Interviewer: The target is the host attachment protein from Verrucomicrobiaceae, possibly a single domain of it: MKTVPPVIIAADRGKLVAFRTTENGSLQKIDAVNFKEGTQKVSEMVTDQSGAFPVSGSTGTAAYESLPMLAELEVRSFRSIREKIVEILANEKPGSWGFAAPSEINNAVLGDLDNRHIDRIRTNLKLDLVNSTPAAILRAFQQDRDN

The starting design is a 75-residue minibinder: SEDREELDRLLREYARYSEKARRAAERYAELARERGDEESVLAAAYLVSRRFNADFGGRFDYRRYRRRFEARLAQ

Here is the predicted structure of the unmutated complex.
Amino acid sequence: MKTVPPVIIAADRGKLVAFRTTENGSLQKIDAVNFKEGTQKVSEMVTDQSGAFPVSGSTGTAAYESLPMLAELEVRSFRSIREKIVEILANEKPGSWGFAAPSEINNAVLGDLDNRHIDRIRTNLKLDLVNSTPAAILRAFQQDRDN
Amino acid sequence: SEDREELDRLLREYARYSEKARRAAERYAELARERGDEESVLAAAYLVSRRFNADFGGRFDYRRYRRRFEARLAQ
């Protein structure tokens, strides 16, 4: 299997999915998590129609939030994603792994991981792949010209 | 305060990268000014610096702003 890591983890603010590659080159799901903190859309926090710090979306309640509250939610969300990544890597013990997350959070999620995990990232895609089919995720990692 | 001066400097620096970044920086500055408290200023500095880090390909180190904000929450 060209360039596809043995473990692939895709995350965004609301979800994480993880896969193991098989002998046949397909992906077997090994974990899926929904993050409570990540269901809020921080990017909508400054709309005029909703006041200073609106929280919108069908999954959350509309609530008035402050900058400190939004900052804390973001910090906790990234920590939750990192903790799950560490758990998966500890269980799978892969020689290398692949990561995918939207560009707006990708580096922040990875930034506090232990160097032993960072040094083993074979491919890092700045894409939101959590809702993609396993076949589409596989294709994304196969088409990357990672070095 | 020194934190407010640093936030202002960060906002000016970030705003120079694009019109979208400029509008975001102005909005964060507005919100922090309305509250006027140190916690809101530190939160704004973290959020702006974190957004700048993402927009600048991960090369801008936002972690000192995150640490200062977290230290404030622990008080």

Where do they meet?

Designer: Mainly along the target's helical stretch from L67 to F78, and around its E104 to D112. The binder's second helix reaches target L67, while its third and fourth cover the rest. Every structure and outcome here is a model's prediction, with no binding measurements behind it.

Interviewer: The first candidate is A24R, in the binder's second helix.

Designer: The alanine has no consistent contact with the target. The edit is predicted to be helpful, and this becomes the current lead. The arginine grazes target D48, and binder R27 settles against target F53. A long, positive side chain may suit that acidic neighbor, though no salt bridge appears.

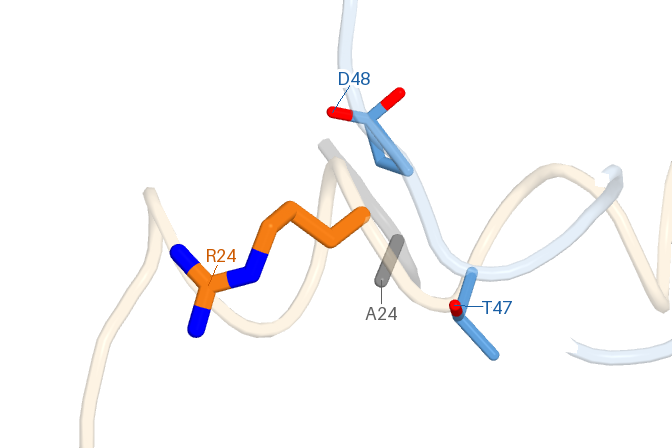
A24R near target T47 and D48, with the old side chain gray, the new one orange and target residues blue. Here and below, any dashes link polar atoms that lie close in one sampled model; the text counts only contacts that most of the models share.

Interviewer: What about A54T, in the third helix?

Designer: A54 rests against target E104. Threonine is predicted to be harmless, with no advantage, so the lead stands. It adds a hydrogen bond to that residue's backbone, but binder R27 leaves target F53, perhaps offsetting the gain.

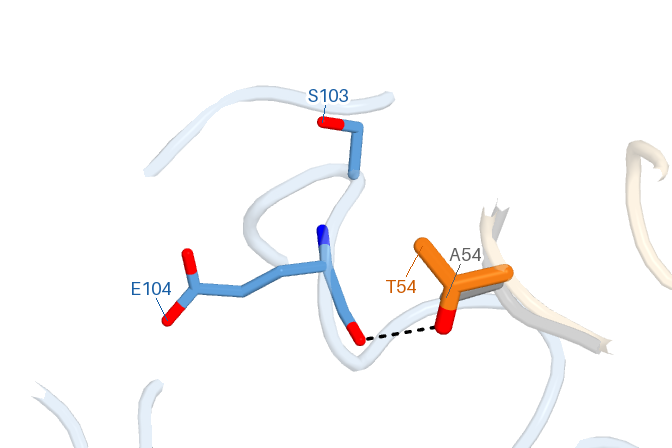
A54T beside target S103 and E104.

Interviewer: And A21G together with E39L?

Designer: Binder A21, in the second helix, has no regular target partner, while E39, in the third, lies against target P68. The pair is predicted to be helpful, and both edits carry forward. Glycine makes no steady contact, leucine keeps the proline contact, and binder A54 slips off target E104. Leucine plausibly suits a nonpolar ring better than glutamate does, but neither edit can be credited separately.

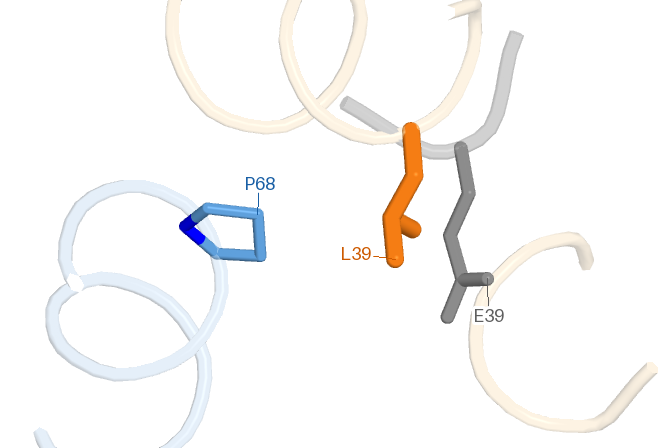
E39L next to target P68.

Interviewer: How does N53D fare?

Designer: This third-helix asparagine only brushes target N107 and A108. Aspartate is predicted to be helpful and joins the current lead. It merely skims N107, and binder Y62 loses its hydrogen bond to the backbone of target A108. However, binder R51 gains a salt bridge to target E74, A54 returns to target E104, and R63 packs against target G111. The benefit seems indirect, possibly from the new negative charge organizing the binder's nearby arginines.

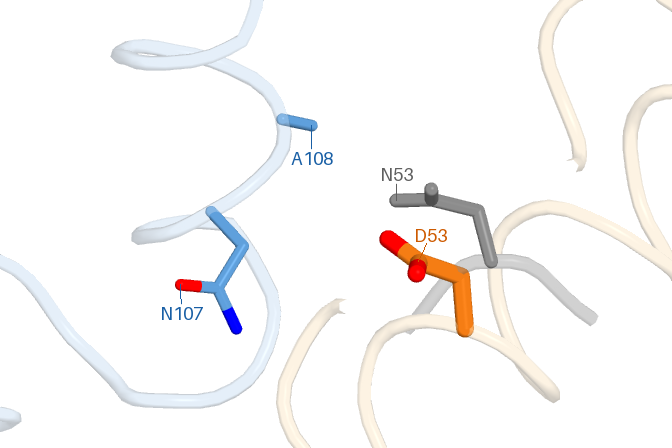
N53D near target N107 and A108.

Interviewer: What happens with Y28F plus Y62E?

Designer: Binder Y28 sits against target V46 and L67, and Y62, in the fourth helix, against target A108. Together the edits are predicted to be very harmful. Phenylalanine keeps only L67, glutamate hardly reaches A108, and binder R51 loses its salt bridge. Trading a ring for a charge on a nonpolar patch could be costly, but this candidate cannot separate the edits.

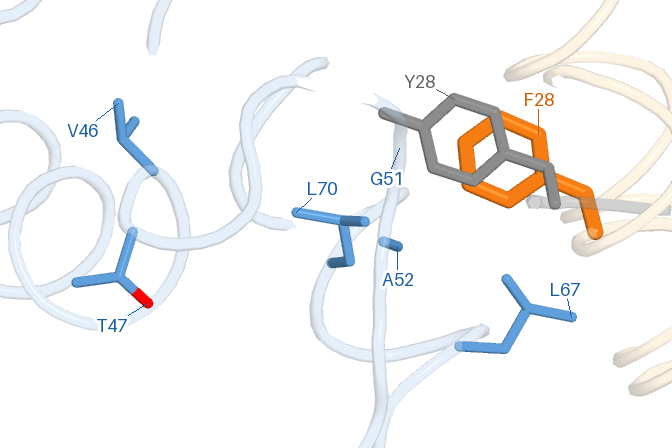
Y28F among target V46, T47, G51, A52, L67 and L70.

Interviewer: Does R27K change anything?

Designer: Binder R27 donates a hydrogen bond to the backbone of target G51. Lysine is predicted to be harmless, and the lead stays. It finds no lasting partner, and binder Y28 leaves target V46, so both contacts look dispensable.

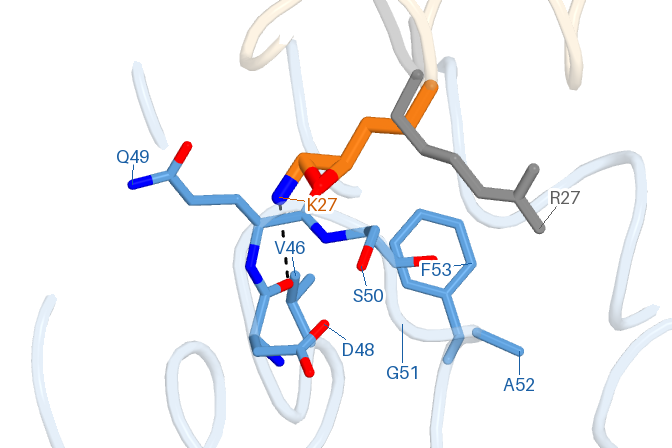
R27K by target V46 and the stretch from D48 to F53.

Interviewer: And R23A, also in the second helix?

Designer: R23 has no stable contact with the target. Shortening it is predicted to be harmless, though no gain. Alanine has none either, so there is probably little to lose.

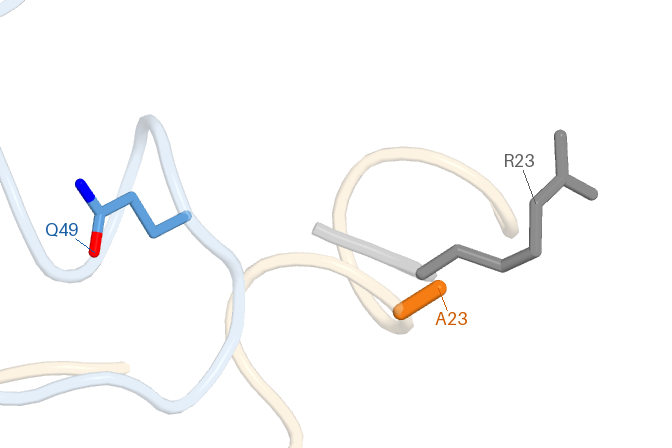
R23A near target Q49.

Interviewer: What does R50N do?

Designer: Binder R50, in the third helix, forms a salt bridge with target E74, lies against F78 and hydrogen-bonds to the E104 backbone, despite the target's positive R13 nearby. The swap is predicted to be severely harmful. Asparagine keeps just a hydrogen bond to E74. Binder R51 and R63 lose their salt bridges too, and new hydrogen bonds to target N107 don't compensate. Arginine's reach and charge probably tie the two parts of the site together.

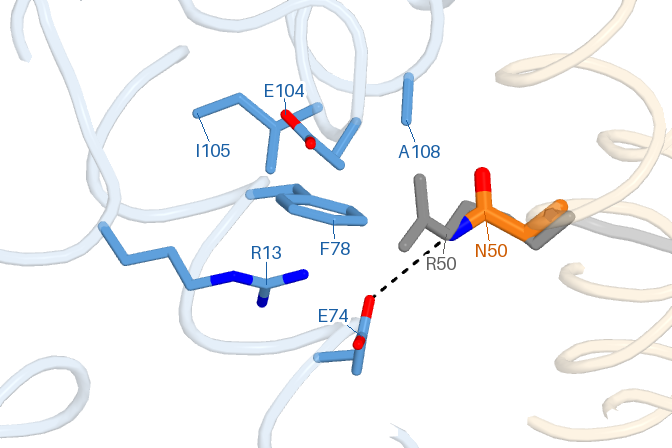
R50N among target R13, E74, F78, E104, I105 and A108.

Interviewer: What about R23Q?

Designer: Again the binder's arginine starts without a target partner. Glutamine is predicted to be harmless and isn't kept. It engages nothing steadily, suggesting the charge is unnecessary.

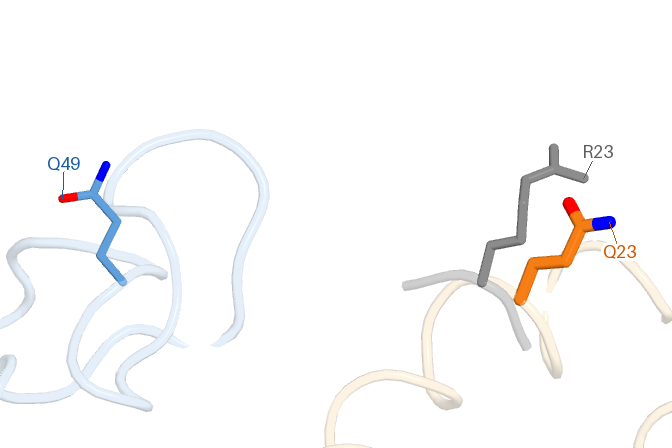
R23Q near target Q49.

Interviewer: How about L39Y?

Designer: The binder's leucine rests on target P68. Tyrosine is predicted to be harmful. It still meets the proline, while binder Y28 loses target V46. Since R27K tolerates that same loss, the contacts don't explain the result, though the larger ring may fit less comfortably.

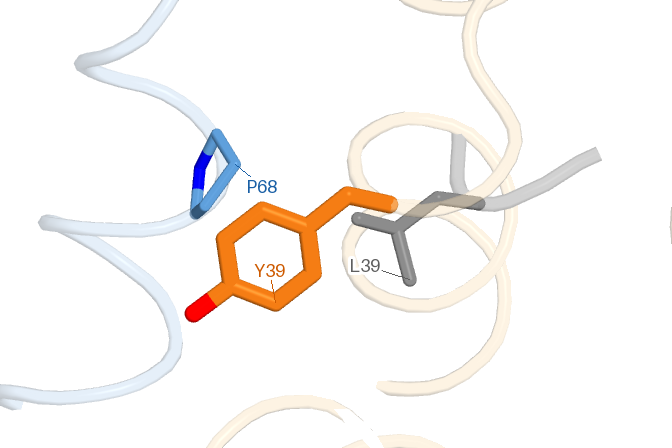
L39Y next to target P68.

Interviewer: And R63K, in the fourth helix?

Designer: R63 packs against target G111, hydrogen-bonds to its backbone and pairs with the charge of target D112. This edit is predicted to be harmless, leaving the lead as it is. Lysine preserves all those interactions, so either long, positive side chain seems adequate.

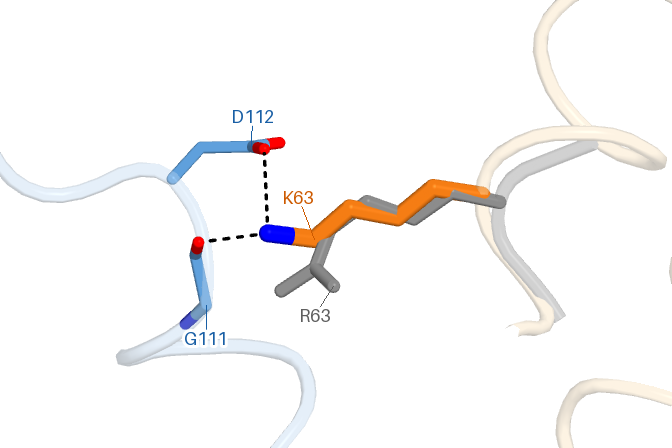
R63K beside target G111 and D112.

Interviewer: What does E70W bring?

Designer: Binder E70, in the same helix, just grazes target V75. Tryptophan is predicted to be harmless but no better. It spreads over target E72, V75 and R76, while binder Y28 leaves target V46. Covering this largely charged surface apparently earns little.

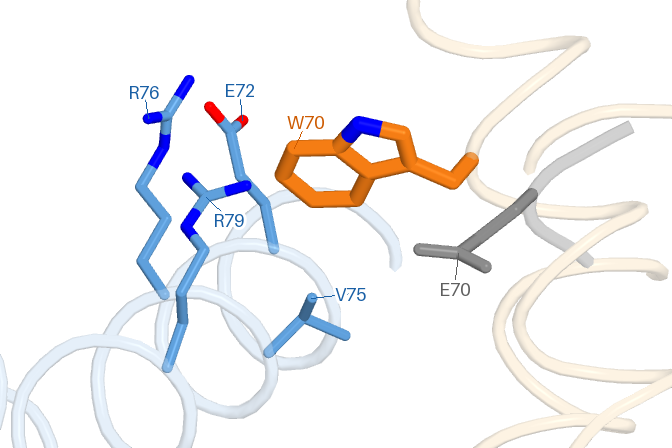
E70W near target E72, V75, R76 and R79.

Interviewer: Suppose R24L comes with A54T.

Designer: In the current lead, binder R24 lightly touches target T47, and A54 lies against target E104. The combination is predicted to be harmful. Leucine reaches target V46, threonine stays on E104 without its earlier hydrogen bond, and binder R63 stops packing against target G111. A54T alone is tolerated on an earlier lead, so losing the arginine is the likelier cause, though it isn't isolated.

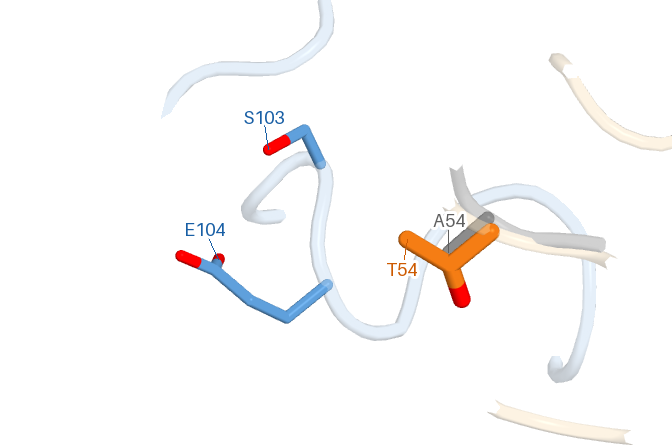
A54T beside target S103 and E104.

Interviewer: What about Y28F with G36D?

Designer: Binder Y28 covers target V46 and L67, while G36 sits in a loop without a target partner. These are predicted to be harmless together, and neither is adopted. Phenylalanine only skims L67 and aspartate finds no partner, so close packing at binder position 28 may be optional.

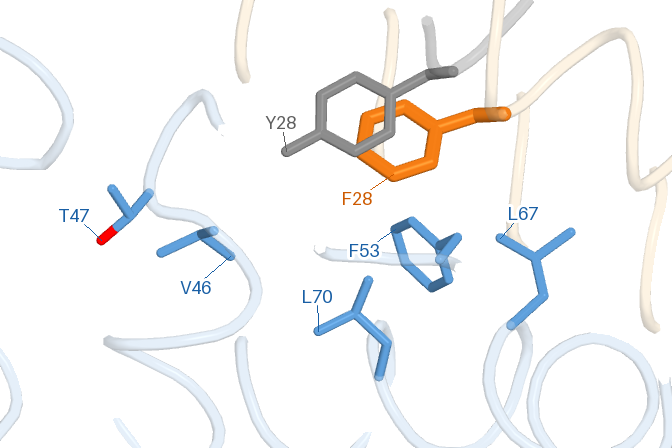
Y28F among target V46, T47, F53, L67 and L70.

Interviewer: Does reversing a charge with R23E matter?

Designer: The binder's arginine holds nothing on the target, and even glutamate is predicted to be harmless, without improvement. It gains no contact, and binder Y28 drifts off target V46. The position looks indifferent to charge.

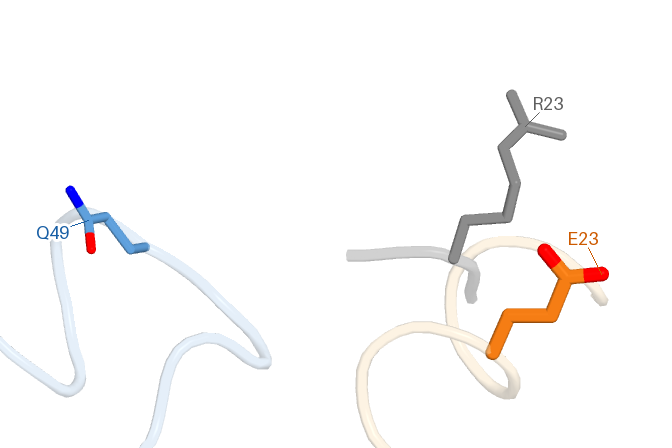
R23E near target Q49.

Interviewer: And L31R?

Designer: This second-helix leucine nestles against target F53, P54 and L67. Arginine is predicted to be harmless, so the lead holds. It keeps L67 and hydrogen-bonds to the backbone of target E65, which may make up for the packing it gives up.

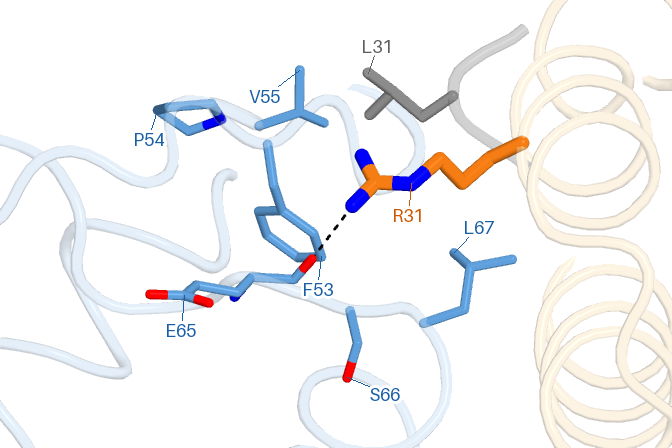
L31R among target F53, P54, V55, E65, S66 and L67.

Interviewer: How do A32K and Y62W fare together?

Designer: Binder A32 brushes target L67, and Y62 lies against target A108. The prediction is that the pair is harmful. Lysine loses the slight contact, tryptophan stays on A108, and binder S40 and R50 gain some packing. The contacts offer no clear explanation, and either edit could be responsible.

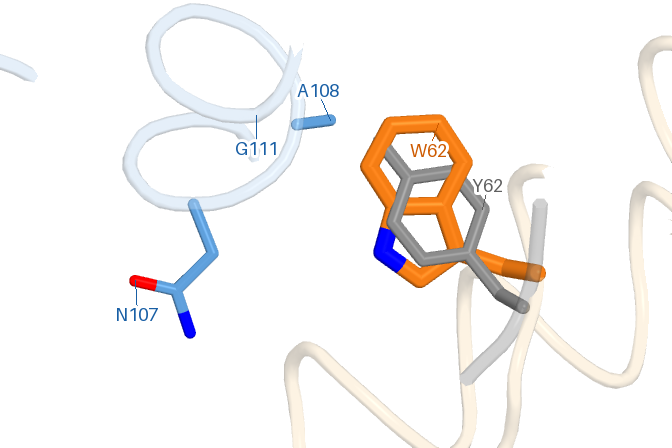
Y62W near target N107, A108 and G111.

Interviewer: And Y28F by itself?

Designer: The binder's tyrosine packs against target V46 and L67. Removing its hydroxyl is predicted to be harmless, with nothing gained. Phenylalanine keeps both contacts, so the ring seems sufficient. That points to Y62E as the main liability in their shared candidate, although Y62E never appears alone.

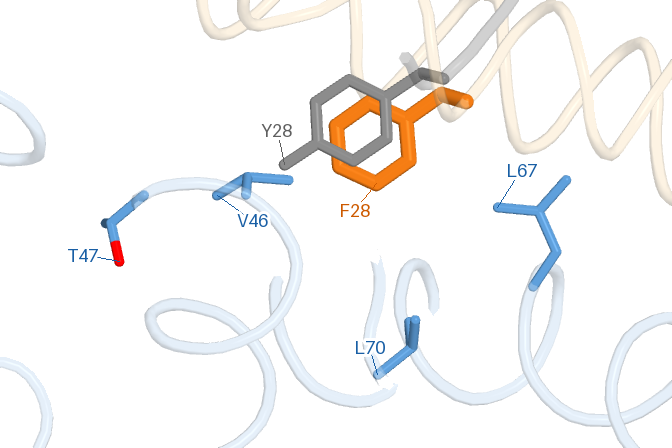
Y28F among target V46, T47, L67 and L70.

Interviewer: Which design comes out best overall?

Designer: The one carrying A21G, A24R, E39L and N53D. It is predicted to be far better than the start, with a confidently modelled interface: SEDREELDRLLREYARYSEKGRRRAERYAELARERGDELSVLAAAYLVSRRFDADFGGRFDYRRYRRRFEARLAQ

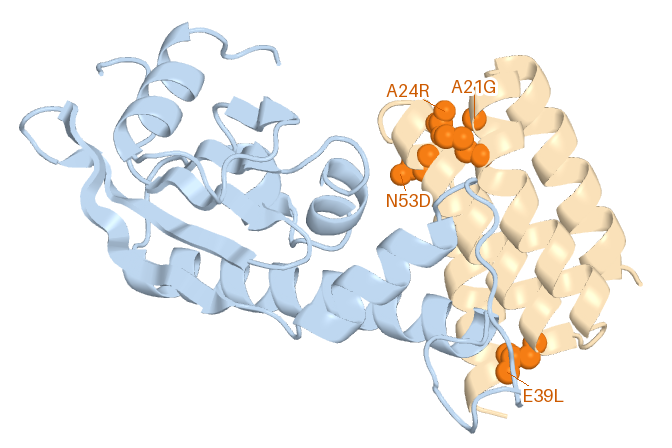
The final complex, with the target pale blue, the binder pale orange and side chains that differ from the start as orange spheres.

Interviewer: So what does this target want from a binder?

Designer: The predictions favor arginine at binder position 50, spanning target E74, F78 and E104, supported by binder R51 and with aspartate at 53. They favor arginine or lysine at 63 for target D112, tyrosine at 62 over target A108, and probably arginine at 24. Around target L67 and P68, leucine at binder position 39 and an aromatic ring at 28 fit well. Binder A43, Y46, L47, F69 and L73 pack along the target helix, and R66 also pairs with target D112, though no candidate varies them. Binder positions 23, 27, 31 and 70 tolerate the changes tried. The things to avoid are a short, neutral side chain at 50, tyrosine at 39 and, less certainly, glutamate at 62.